# A minibinder series against a bacterial acyl-CoA thioesterase

The target was a bacterial acyl-CoA thioesterase, from a class of enzymes that hydrolyse acyl-CoA to a free acid and coenzyme A. The site comprised an exposed β-strand edge, the helix beside it and nearby loops, including the C-terminal tail.

Target sequence: MPRDTNQYGTIFGGVILSWIDQAGFVEARRHGAHRWVTAALDRVDFVAPVGLGDIVNFYTRTVRMGTKSVTVEVDVEVDRYATGQCVRVTTATTTMVAVGPDGKAIPFSSPPTATTPETSR

Starting binder, 65 residues: QEIPEDQLQYIVDPELPYMLGKERIKNENGEKEIVFRLVVFEDGEVVKYKYVGKDEKKARKYLER

Computed backbone of the complex, before any changes:
């Protein structure tokens, strides 16, 4: 959306948070084919802006596993369009919970409750 | 552009509705290899994983538009 930046061409932090959440979801699906919902996202301090045209890298790692949940650490870096430099933006931690068809939390070791998204040709 | 062995990398142009995943997999011979997939979102949900090859330069062209 063209409205994803402020008047100075900086990507809104909420947009970056949305991508952090999506990266956490994809990491969580590696532990079990379930619906995964975000239960918590640690407060995120942005230490560098993200500008229009920049490429953003999200590095995910599972750092804790409960019975029904996983905690994913997401390191965020930006490749500056203007300079080509890679700059750290933030580190976030998100906790994802596996849920069953009724929306209630289930052990992610349970039999799969979600289908794998269809692979495009 | 090395990624740590315990991490996966997702490369994003925030203005596009997908991200480029750089993933380690085991091939038919049991050897680890790097592959690239687009993770496509609609309404906040993943609707498609699209295999886009093993060549990073070609895969990153999905982000250059």
């Amino acid at each position: 959306m063209p409205r994803d930046t402020n008047q100075y061409g900086t990507i809104f932090g909420g947009v970056i948070l949305s991508w952090i959440d999506q990266a956490g979801f994809v990491e969580a699906r590696r532990h079990g084919a379930h619906r995964w919902v975000t239960a918590a996202l640690d407060r995120v301090d942005f230490v560098a802006p993200v500008g229009l045209g920049d490429i953003v890298n999200f590095y995910t790692r599972t750092v804790r596993m409960g019975t029904k949940s996983v905690t994913v650490e997401v390191d965020v870096e930006v490749d500056r369009y203007a300079t080509g430099q890679c700059v750290r933006v933030t580190t976030a931690t998100t906790t994802m919970v596996a849920v069953g068809p009724d929306g209630k939390a289930i052990p992610f070791s349970s039999p799969p409750t979600a289908t794998t998204p269809e692979t495009s040709r | 552009q090395e990624i740590p062995e315990d991490q996966l990398q997702y490369i994003v142009d925030p203005e596009l509705p997908y991200m480029l995943g750089k993933e380690r997999i085991k091939n038919e011979n049991g050897e680890k290899e790097i592959v690239f997939r687009l993770v496509v979102f609609e309404d906040g949900e993943v609707v498609k994983y699209k295999y886009v090859g093993k060549d990073e330069k070609k895969a990153r062209k999905y982000l250059e538009r």

Structures and outcomes were computed, not measured, so each verdict on binding is a prediction from a modelled interface.

In the starting model, the binder's first strand paired with the target's edge, with backbone hydrogen bonds from binder L8, Y10 and V12 to target T60, F58 and V56. Binder M19, F41 and V46 leaned against the target helix. Each mutant was made from, and compared with, the best design so far, called the baseline.

## 1. L8S

L8S was predicted to stabilize the complex greatly and became the baseline. On the first strand, leucine had rested against target R30. Serine hydrogen-bonded to that arginine instead and kept the backbone bond to target T60. The backbone of binder R24 also gained a hydrogen bond to R30, suggesting that a small polar residue let the arginine settle against the binder. Farther away, binder P14 shifted from target V56 to W19, while binder F41 lost touch with W19.

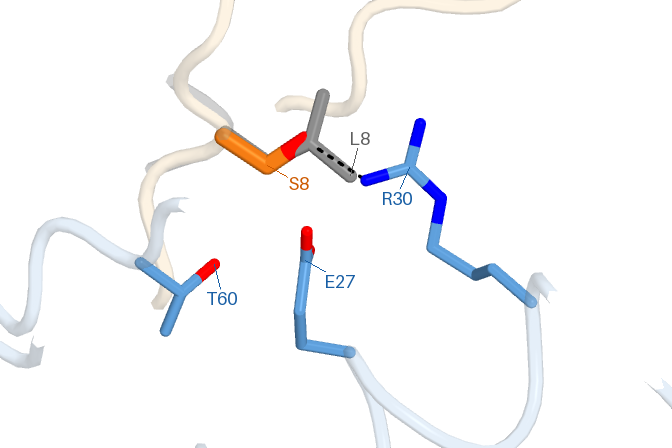
L8S with target E27, R30 and T60; the old side chain is gray, the new one orange and the target residues blue. Here and below, any dashes link polar atoms that lie close in one sampled model; a bond that most other predictions lack is treated as absent in the text.

## 2. Q7D

Q7D came out behind in the prediction and was dropped. Just before the first strand, glutamine lay against target T60 and R61, whereas aspartate kept only R61. It formed no salt bridge with that arginine, so the shorter side chain probably gave up packing for nothing in return.

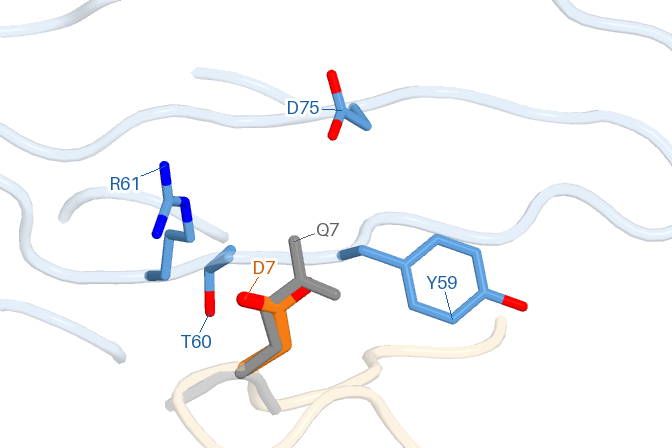
Q7D beside target Y59, T60, R61 and D75.

## 3. M19L

M19L was predicted to be deleterious, so methionine stayed. From the second strand it reached both W19 and Q22 on the target helix, but leucine reached only W19. New contacts from binder V39 to target V26 and binder K48 to target T119 did not compensate. The longer, unbranched methionine may have followed the helix surface better.

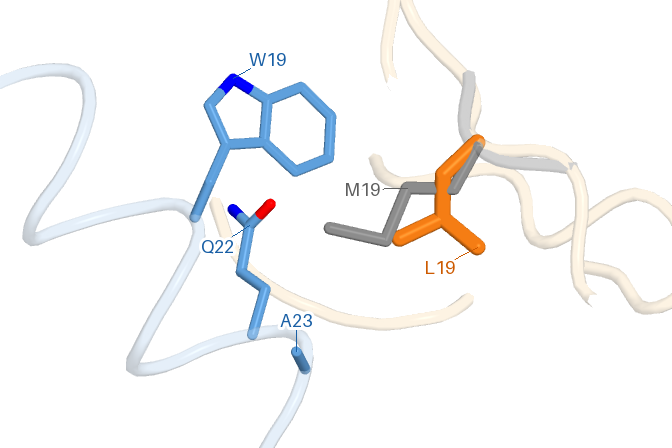
M19L with target W19, Q22 and A23.

## 4. I11N

I11N scored far below the baseline and was discarded. This first-strand isoleucine only grazed target I55, V56 and N57, and the mutant could not be placed reliably on the target. Such light contacts do not explain the loss. Isoleucine favors β structure much more than asparagine does, so it may have supported the pairing strand itself.

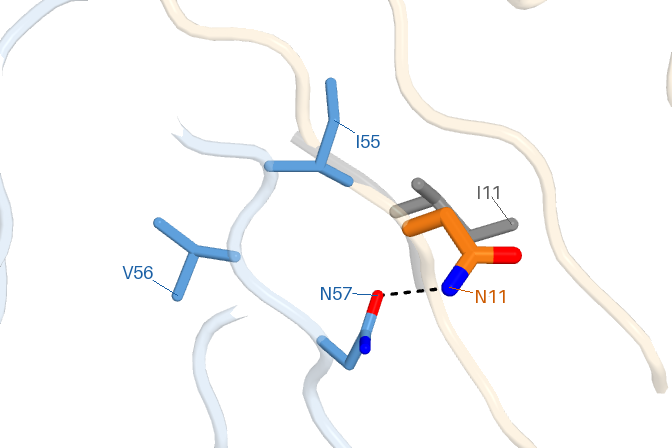
I11N near target I55, V56 and N57.

## 5. I25T

I25T was predicted to be neutral and was not kept. Both residues merely brushed target R30 from the second strand. Threonine preserves β-branching, and its added polarity apparently mattered little at this margin of the site.

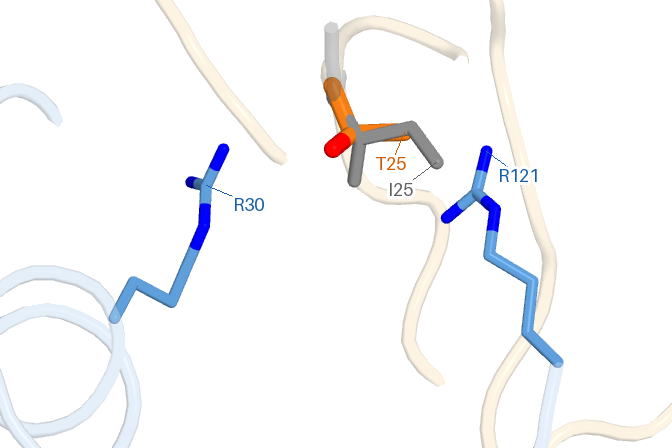
I25T with target R30 and R121.

## 6. Q7K

Q7K scored about level with the baseline, which stayed in place. Lysine preserved glutamine's contacts with target T60 and R61 and added a salt bridge to target D75, while binder V46 picked up target P117. Taken with Q7D, this suggested that the position needed reach. An exposed salt bridge often barely repays the cost of displacing water.

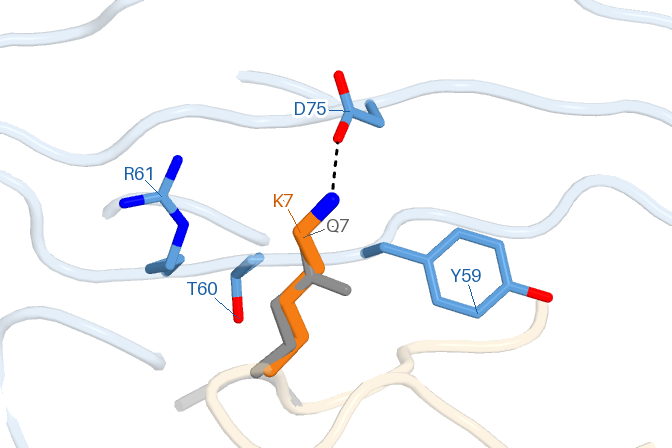
Q7K beside target Y59, T60, R61 and D75.

## 7. D6I

D6I was predicted to destabilize the complex and was set aside. The loop aspartate had lain against target R61 and formed a salt bridge with it, while isoleucine only skimmed that region. Binder Q7 also lost target T60. A new salt bridge between binder E23 and target R30 was not enough, so the charge pair at R61 probably helped anchor this loop.

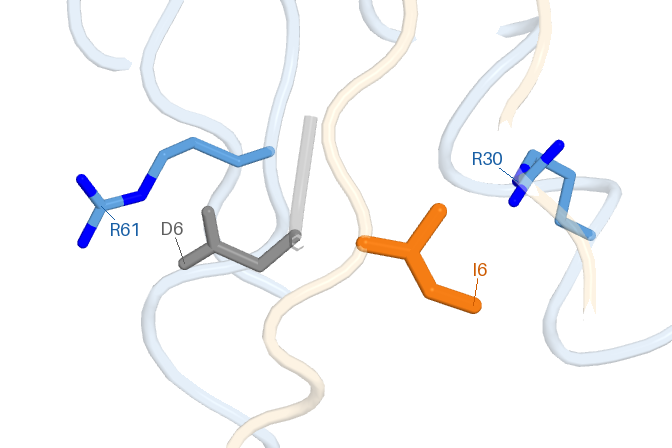
D6I with target R30 and R61.

## 8. R65N

R65N made no appreciable difference to the prediction and was not carried forward. The binder's last residue had only glanced off target G53, and asparagine had no consistent partner, as might be expected of a mobile terminus. Binder P14 regained target V56 without evident benefit.

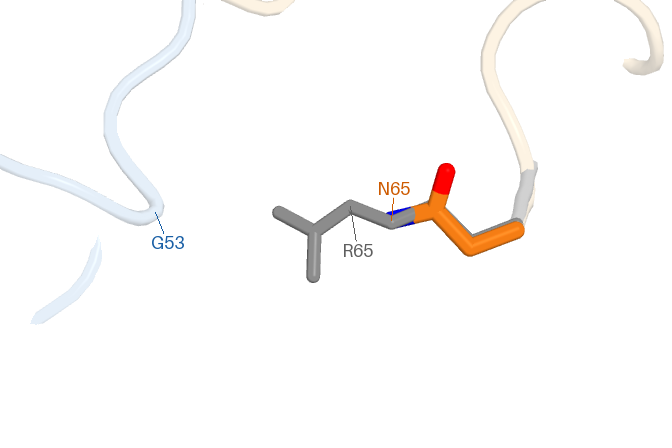
R65N near target G53.

## 9. Y51N

Y51N came out about even in the prediction, and tyrosine stayed. On the fourth strand, its ring lay along S120 and R121 of the target's tail. Asparagine kept S120, lost R121 and hydrogen-bonded to target E118, plausibly trading packing for a polar contact of similar worth.

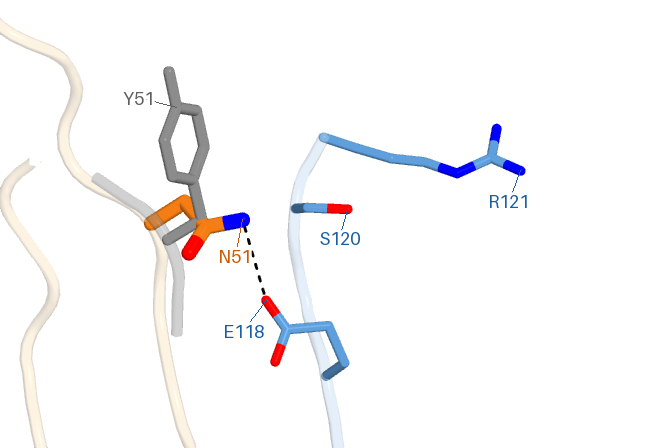
Y51N with target E118, S120 and R121.

## 10. Q9Y

Q9Y was predicted to be strongly deleterious and was rejected. In the pairing strand, glutamine hydrogen-bonded to target N57 and Y59 while resting against Y59. Tyrosine touched both and kept the bond to N57, but lost the one to Y59. Binder Y49 gained target T119. The missing bond, perhaps with a rigid ring crowding the paired strands, seems to have outweighed the extra packing.

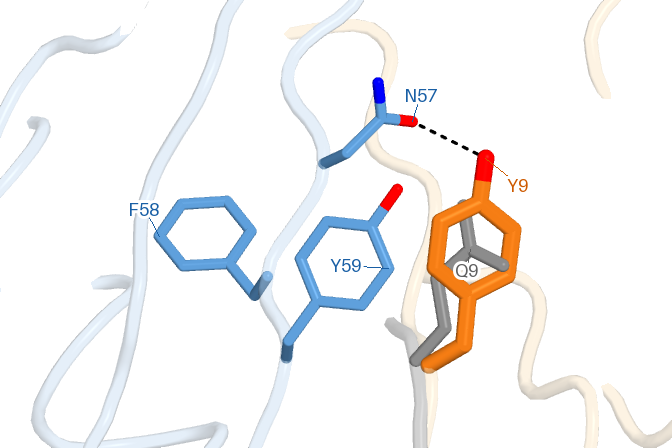
Q9Y beside target N57, F58 and Y59.

## 11. D13N

D13N came out ahead in the prediction and joined L8S in the baseline. In the loop after the first strand, both side chains lay against target I55, and neighboring binder P14 moved from target W19 back to V56. The contacts alone do not explain the gain, though a neutral amide should be cheaper than a carboxylate to shield from water beside isoleucine.

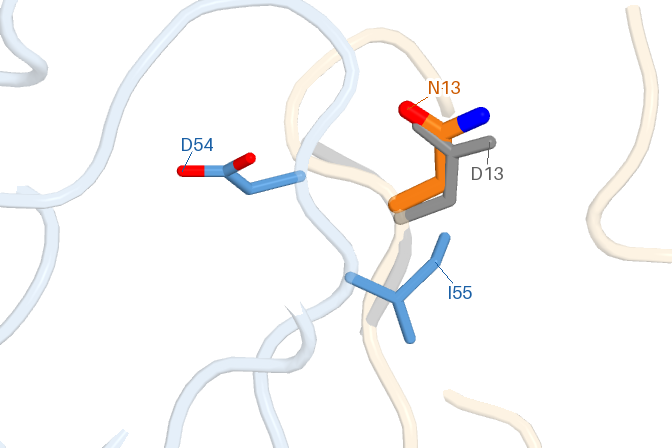
D13N with target D54 and I55.

## 12. L16F

L16F scored on a par with the new baseline and was not retained. The loop leucine made only fleeting contact with target W19, and so did phenylalanine. The larger ring evidently found no close fit against the tryptophan.

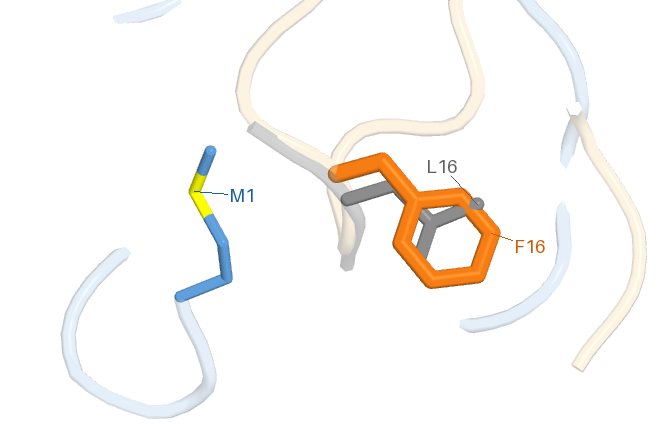
L16F with target M1.

## 13. V46L

V46L was predicted to be beneficial and was carried forward. On the fourth strand, valine touched target F25 and T116. Leucine kept F25 and reached R29 and P117 in place of T116, its extra length probably filling the space between helix and tail better. Contacts also appeared from binder P14, E23 and K50 to target W19, R30 and E118, respectively, so the benefit may not have been wholly local.

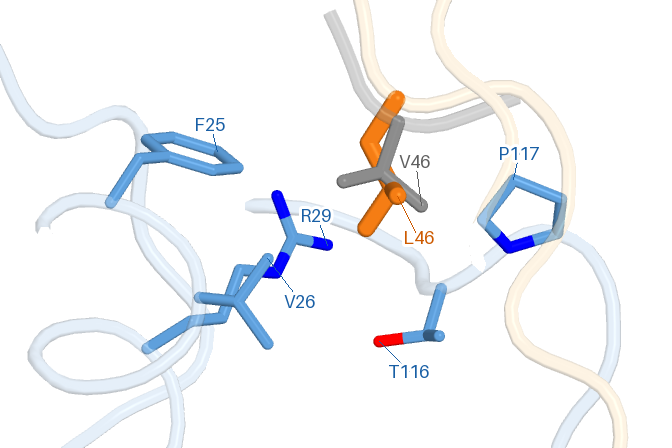
V46L among target F25, V26, R29, T116 and P117.

## 14. Q1R

Q1R was neutral in the prediction, leaving the baseline unchanged. The binder's first residue exchanged a faint contact with target Y59 for an equally faint one with target D79, without forming a salt bridge. Binder L46 lost target R29 and binder K50 lost target E118, at no clear cost.

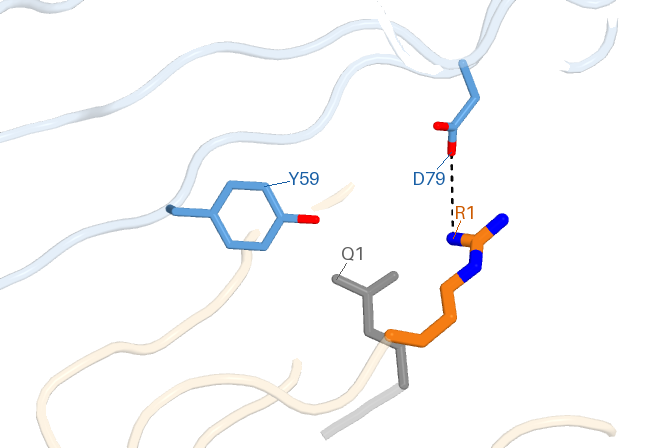
Q1R with target Y59 and D79.

## 15. K48E

K48E scored much like the baseline and was not adopted. The fourth-strand lysine scarcely reached target P117 and E118, and glutamate made no lasting contact. Binder K50 again lost E118. Tolerance of a charge reversal suggested that this position contributed little.

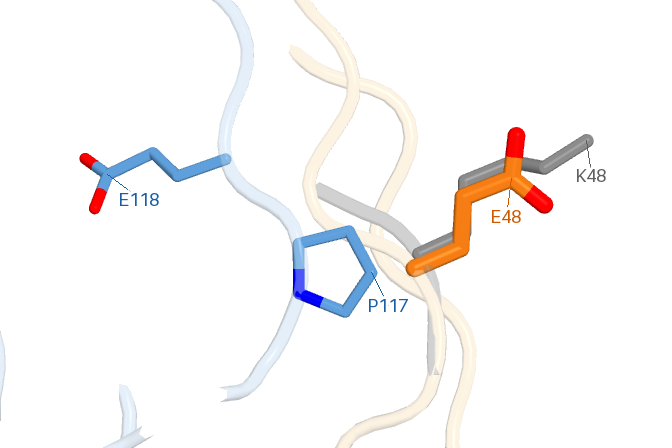
K48E near target P117 and E118.

## 16. F41L

F41L came out neither ahead nor behind in the prediction, so phenylalanine remained. From the third strand, both residues covered target Q22, F25 and V26, implying that an aliphatic side chain could stand in for the ring. Binder E15 and V39 gained target L52 and V26, while binder P14, E23 and K50 lost the contacts that had come with V46L.

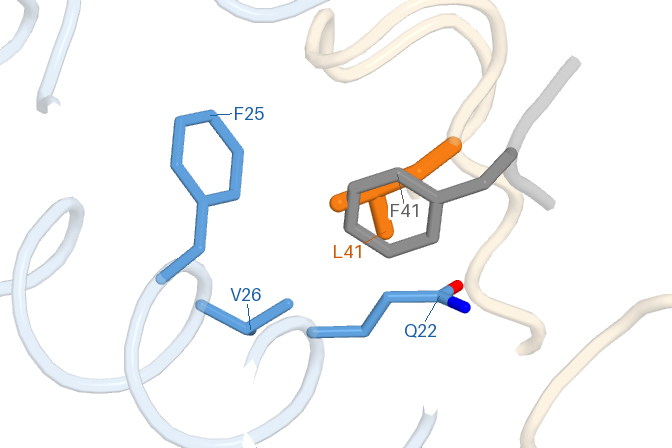
F41L against target Q22, F25 and V26.

## The final design

The best design carried L8S, D13N and V46L. It scored far above the start, and its interface was predicted with confidence.

Final sequence: QEIPEDQSQYIVNPELPYMLGKERIKNENGEKEIVFRLVVFEDGELVKYKYVGKDEKKARKYLER

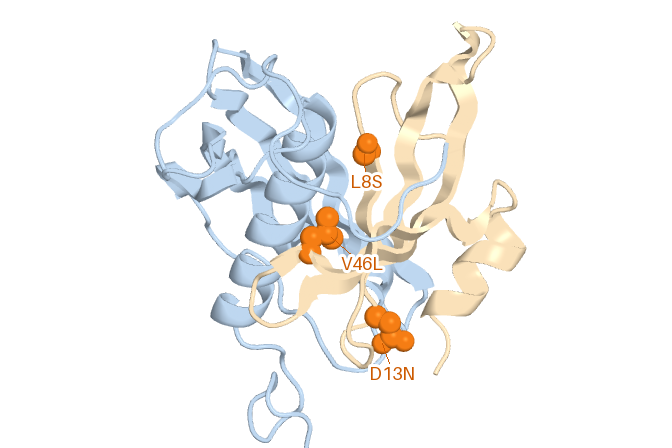
The whole final complex, with the target pale blue, the binder pale orange and the side chains changed by L8S, D13N and V46L as orange spheres.

## What this target wants from a binder

The predictions favored a strand paired with the target's edge through the backbones of binder positions 8, 10 and 12. Along it, they preferred small, polar serine at 8, glutamine at 9 for hydrogen bonds to target N57 and Y59, and strand-forming isoleucine at 11. Serine's own bond to target R30 was absent from the final model, whereas the one from binder R24 persisted, so its small size may have mattered most. On either side of the strand, the models favored an acid at 6 facing target R61, a long side chain at 7 and a neutral amide at 13 against target I55.

Against the target helix, the predictions favored hydrophobic side chains with enough reach: methionine at binder position 19, leucine at 46, and either phenylalanine or leucine at 41. Binder Y10 and V12 also packed there but were never varied. The substitutions tried at 1, 16, 25, 48, 51 and 65 changed little. The changes to avoid, by these predictions, were a bulky ring at 9 and asparagine at 11 above all, followed by losing the acid at 6 or shortening the side chains at 7 and 19.